# Shaping a minibinder against a Type ISP specificity domain protein

The target was a protein from *Mammaliicoccus sciuri* annotated as containing a Type ISP restriction-modification enzyme LLaBIII C-terminal specificity domain; the sequence used may represent a single domain. Its binding site combined a largely nonpolar helical surface with neighboring loops and several charged side chains.

Target sequence: MKDGYDEFFKYFDINPSELWEFAQSSIVYIDYDKAQLQWELLKNNIKTGNEPVYIRSFGRNGQSTDLFLNLYKEILPNSDLNIDPTNNHWPNNMMKKLTNYNRNSKQGKNSKYEKISNYQISHVYGKTVNPYSFVAPWNVIYLPKILDPFTGHEATGELV

Starting minibinder, 92 residues: MIRVIKKIIEAVEEDLTSAESAEHFFSVVEVLLGEAGASPELMRKLLAGERYYLGWYERMKRAGISTDEVLRRAKAFMLDVLRELLSDVKNR

Binder helix 1 lay against target Leu67, Leu71, Glu74 and Ile75, while helix 2 ran from target Ser64 past Phe68 and Tyr72 to Tyr132. Each mutant was made from, and compared with, the best design so far, called the reference. All structures and binding outcomes here were computed, with no affinity measurements behind them.

## Along the contact face of helix 2

Compared with the starting reference, E20D was computed to make little difference to binding. Binder Glu20 had only grazed target Gly59 and Arg60, whereas the shorter Asp20 rested against Arg60 and formed a salt bridge with it. Exposed ion pairs compete with water, which may explain why this one brought no clear benefit.

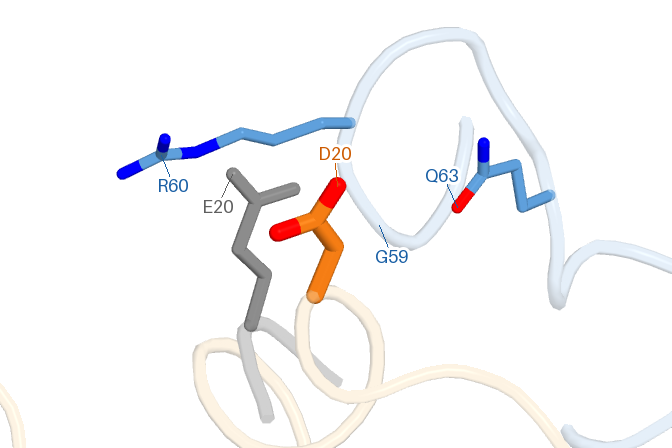
E20D is shown with the old side chain in gray, the new one in orange, and target Gly59, Arg60 and Gln63 in blue. Only one of the repeated predictions is pictured each time, with dashes for its possible hydrogen bonds; a bond that most other predictions lack is treated as absent in the text.

For H24E, the predicted change in binding was negligible. Binder His24 had leaned on target Val129, and glutamate did the same, suggesting that this contact did not require a ring.

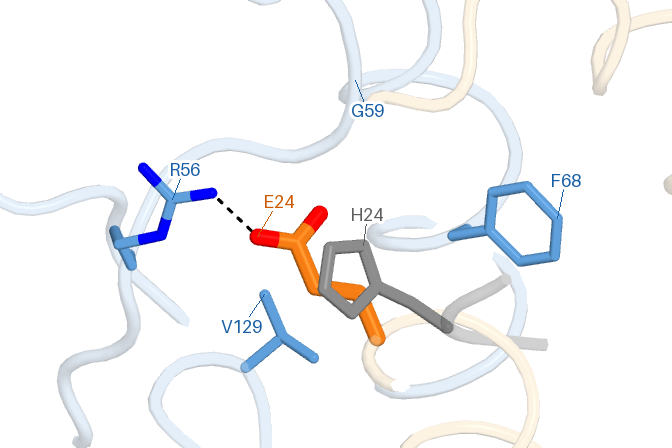
H24E is shown with target Arg56, Gly59, Phe68 and Val129.

Applied to this binder, E35I was predicted to be neutral for binding. Binder Glu35 had formed a salt bridge with target Lys47, touched Leu76 and Pro77, and hydrogen-bonded to Tyr132. Isoleucine gave up the polar interactions and sat against target Leu76 and Tyr132, so nonpolar contact may have roughly repaid the loss.

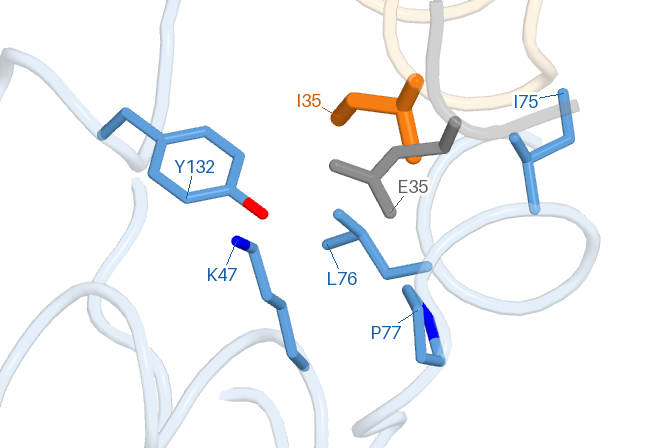
E35I is shown with target Lys47, Leu76, Pro77 and Tyr132.

The mutant combining L16I and V31Y was modelled as a worse binder than the reference. Binder Leu16 had touched target Leu67, and binder Val31 had nestled against target Tyr72, Asn130 and Pro131. The mutant could not be placed reliably on the target. Tyrosine may have been too bulky, but the loop substitution could also have been responsible.

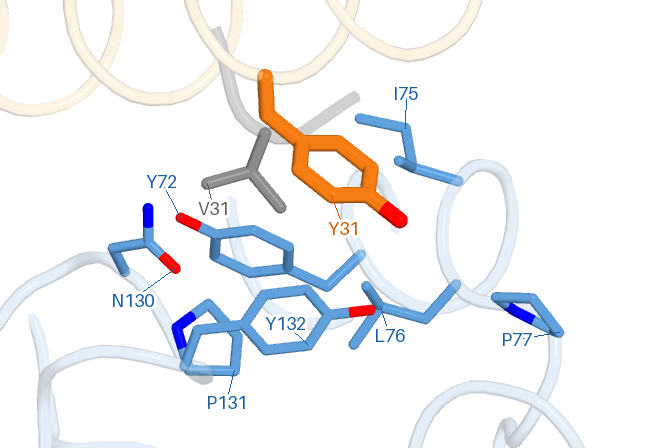
V31Y is shown with target Tyr72, Asn130, Pro131 and Tyr132.

E35M weakened predicted binding. Methionine could not reproduce the salt bridge from binder Glu35 to target Lys47, but neither could the tolerated isoleucine. With no dependable model of this complex, contacts did not explain the difference. The starting design remained the reference.

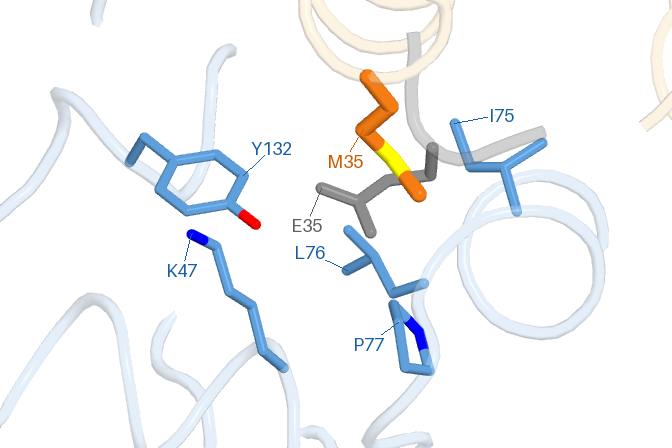
E35M is shown with target Lys47, Leu76, Pro77 and Tyr132.

Set against the reference, S21Q was computed to be strongly positive for binding. Binder Ser21 had offered only a hydrogen bond to target Ser64. Glutamine bonded to the backbone of that residue and also lay against target Ser64, Leu67 and Phe68. Its longer reach probably covered surface that serine had left open, outweighing a lost contact between binder Asp15 and target Leu67. This mutant became the reference.

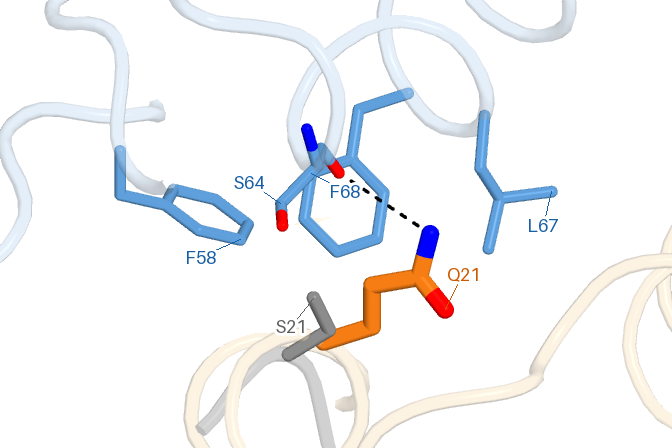
S21Q is shown with target Phe58, Ser64, Leu67 and Phe68.

## Facing the target's aromatic residues

The predicted effect of H24P was a decrease in binding. In the new reference, binder His24 touched target Phe58, Phe68 and Val129; proline kept the phenylalanines but no longer reached Val129. That loss, or proline's constraint on the helix backbone, may have been costly in this setting, and the mutant was set aside.

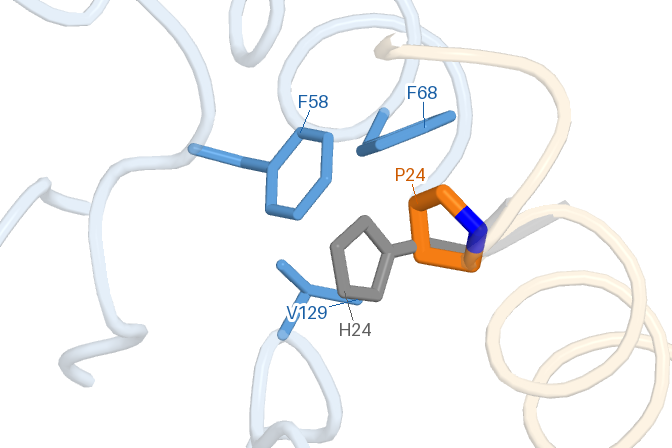
H24P is shown with target Phe58, Phe68 and Val129.

In this binder, V28E was predicted to be highly detrimental to binding. Binder Val28 had been surrounded by target Phe68, Tyr72 and Val129, and the mutant had no well-defined bound arrangement. The likely reason was the cost of stripping water from a carboxylate to bury it among largely nonpolar side chains.

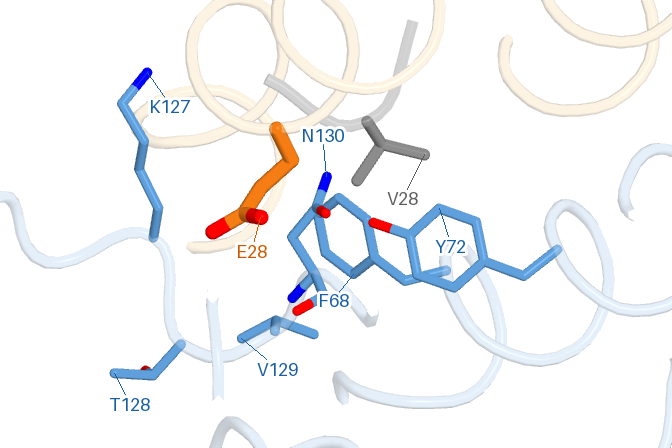
V28E is shown with target Phe68, Tyr72 and Val129.

With V31Q and L32Y together, the design was expected to be a far worse binder than the reference. Binder Val31 had contacted target Tyr72, Asn130, Pro131 and Tyr132, of which glutamine retained only Tyr132. Binder Leu32 had contacted target Leu71, Tyr72 and Ile75, of which tyrosine retained only Ile75. The binder also shifted, and its Lys7 lost a salt bridge to target Glu74. The larger, more polar pair apparently fitted poorly, although their separate effects were unresolved.

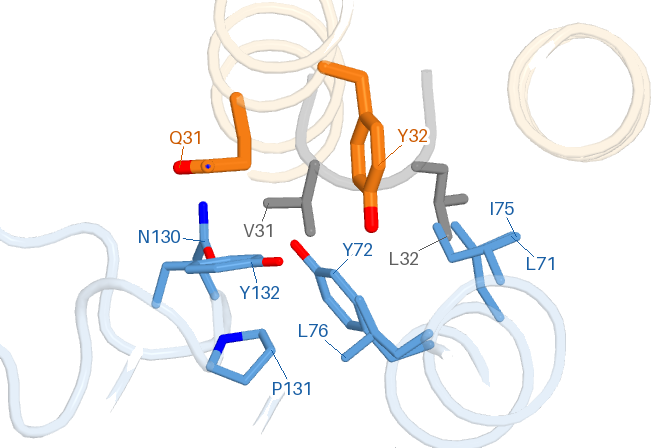
V31Q and L32Y are shown with target Leu71, Tyr72, Ile75 and Tyr132.

Q21L strengthened predicted binding. Binder residue 21 gave up its hydrogen bond and its contacts with target Ser64 and Leu67, kept Phe68 and gained Phe58. Elsewhere, binder Ile8 came against target Leu71 and Ile75. The progression from serine through glutamine to leucine suggested that covering the aromatic rings mattered more here than hydrogen bonding. Leu21 was carried forward in the new reference.

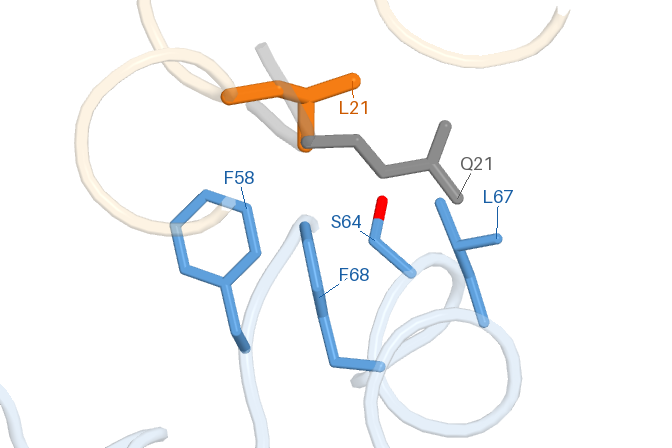
Q21L is shown with target Phe58, Ser64, Leu67 and Phe68.

Relative to that reference, the pairing of S27A and E35D was computed to be negative for binding. Binder Ser27 had hydrogen-bonded to target Tyr72 and Asn130, whereas alanine simply touched Val129. At binder position 35, the shorter aspartate kept target Ile75 and the hydrogen bond to Tyr132 but lost Leu76. Either substitution could have contributed, and neither was kept.

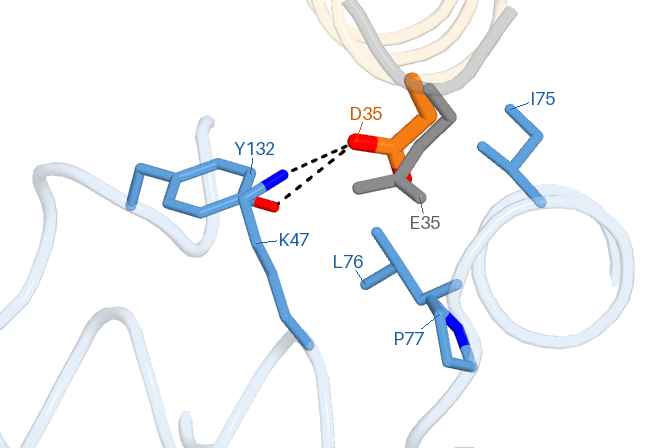
E35D is shown with target Ile75, Leu76 and Tyr132.

For V31T, the predicted change was a large decrease in binding. Binder Val31 had rested on target Tyr72 and Tyr132; threonine kept Tyr72, lost Tyr132 and hydrogen-bonded to Asn130. Farther away, binder Ile8 lost contact with target Leu71 and Ile75. Threonine closely resembles valine in shape, so the result pointed to polarity: a hydroxyl seemed a poor replacement for a methyl group here, even with a bonding partner.

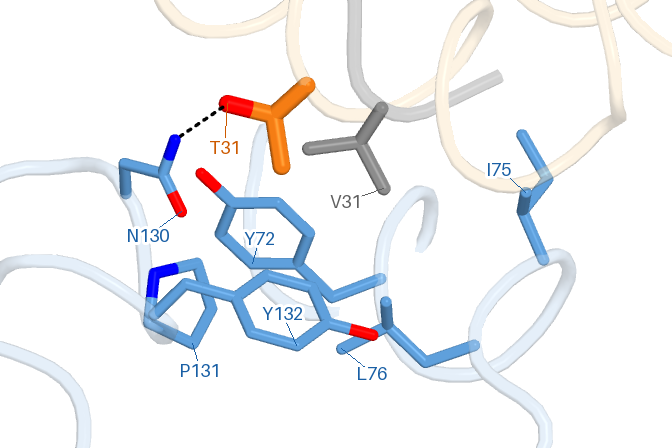
V31T is shown with target Tyr72, Asn130 and Tyr132.

## Across both binder helices

Introduced into the reference, R3A was predicted to be neutral for binding. Binder Arg3 had formed a salt bridge with target Glu74, while alanine made no persistent contact. This ion pair near the binder's amino terminus appeared dispensable, though the reference stayed unchanged.

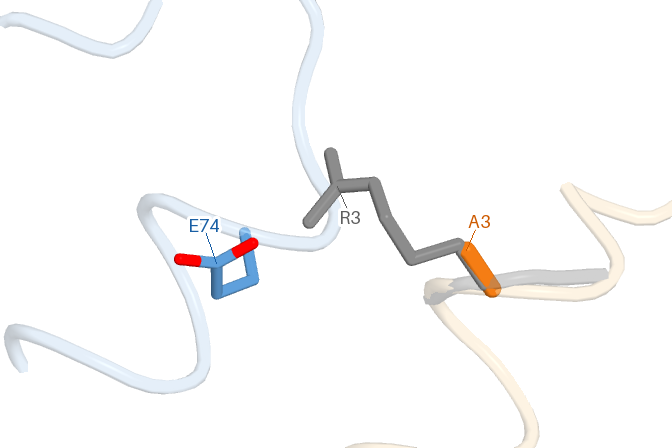
R3A is shown with target Glu74.

The mutant carrying H24P and E35H was modelled as a better binder than the reference. Binder Pro24 preserved the contacts of His24 with target Phe58, Phe68 and Val129. Binder His35, like Glu35, touched target Ile75 and Leu76 and hydrogen-bonded to Tyr132, but it also packed against Pro77 and Tyr132. Meanwhile, binder Ser27 lost its hydrogen bonds to the target.

The broader contact of the histidine ring was a plausible source of the gain. However, H24P had been tried alone only alongside binder Gln21, and E35H never alone, so neither could be credited separately. Both substitutions entered the reference.

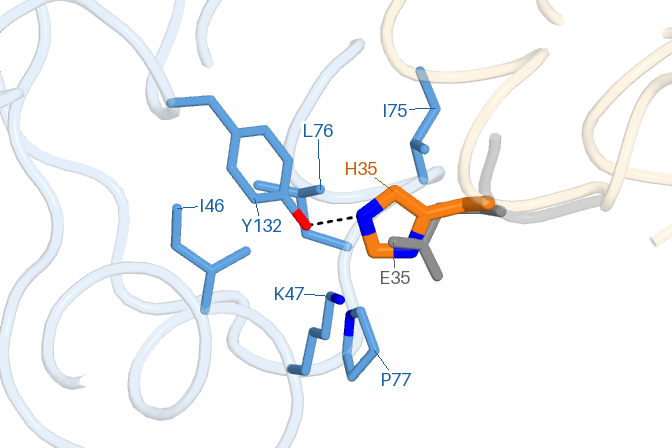
E35H is shown with target Ile75, Leu76, Pro77 and Tyr132.

Together, P24V and F25V greatly weakened predicted binding. Binder Val24 reached the same target residues as proline. Binder Phe25, however, had spanned target Leu67, Phe68 and Leu71, and the smaller valine met only Phe68. The contacts suggested a gap left by the missing ring, although an effect of P24V could not be excluded.

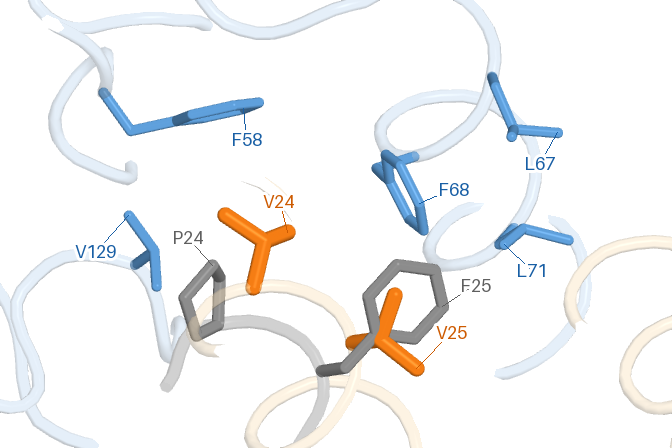
P24V and F25V are shown with target Phe58, Leu67, Phe68, Leu71 and Val129.

Compared with the reference, I8T left computed binding about level. Binder Ile8 had lain against target Leu71 and Ile75, whereas threonine merely brushed Leu71. In contrast to binder position 31, this position tolerated threonine, perhaps because helix 2 also covered this part of the target. Ile8 remained in the reference.

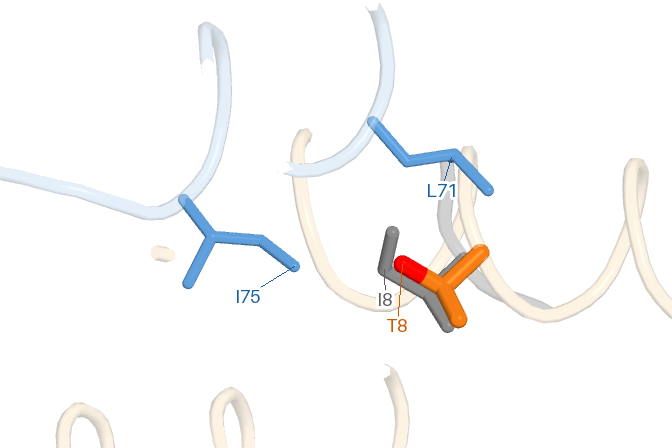
I8T is shown with target Leu71 and Ile75.

The predicted effect of E20Y with S27I was a steep decrease in binding. Binder Glu20 had scarcely reached target Phe58, while tyrosine lay against Gly59 and hydrogen-bonded to its backbone. Binder Ile27 touched target Asn130, as serine had. Elsewhere, binder Leu21, Pro24 and Val31 lost contact with target Phe58, Val129 and Tyr132, respectively. Added bulk at either position may have disturbed the neighboring fit.

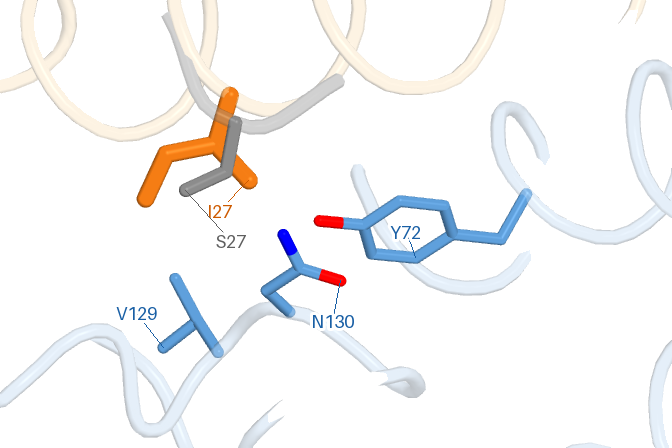
S27I is shown with target Tyr72, Val129 and Asn130.

## The interface as a whole

The best design of the series differed from the start by S21L, H24P and E35H, and was predicted to bind far better, with a confidently modelled interface.

Final sequence: MIRVIKKIIEAVEEDLTSAELAEPFFSVVEVLLGHAGASPELMRKLLAGERYYLGWYERMKRAGISTDEVLRRAKAFMLDVLRELLSDVKNR

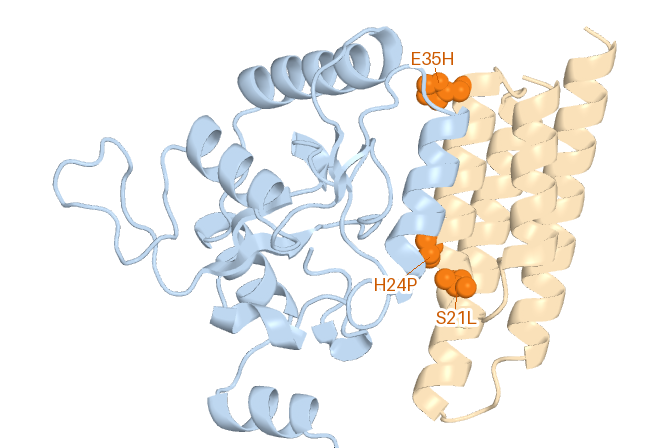
The whole final complex is shown with the target in pale blue, the binder in pale orange, and side chains that differ from the start as orange spheres.

The predictions favored a nonpolar face along binder helix 2. Leu21 covered target Phe58 and Phe68, and binder Phe25 spanned target Leu67, Phe68 and Leu71. Compact valines at binder positions 28 and 31 met target Tyr72, while binder Leu32 met target Ile75. Single substitutions supported the choices at positions 21, 28 and 31; the evidence for 25 and 32 came only from paired changes. At binder position 35, a histidine that both packed and hydrogen-bonded was favored in combination with Pro24 and Leu21.

Binder positions 3, 8 and 20 tolerated alanine, threonine and aspartate, respectively, and gaining or losing a peripheral salt bridge did not by itself appear decisive. The predictions argued against a negative charge at binder position 28 or a polar group at 31 and, less directly, against shrinking residue 25, enlarging 31 and 32, or adding bulk at 20 and 27 together. Above all, they favored hydrophobic side chains sized to fit the target's aromatic surface.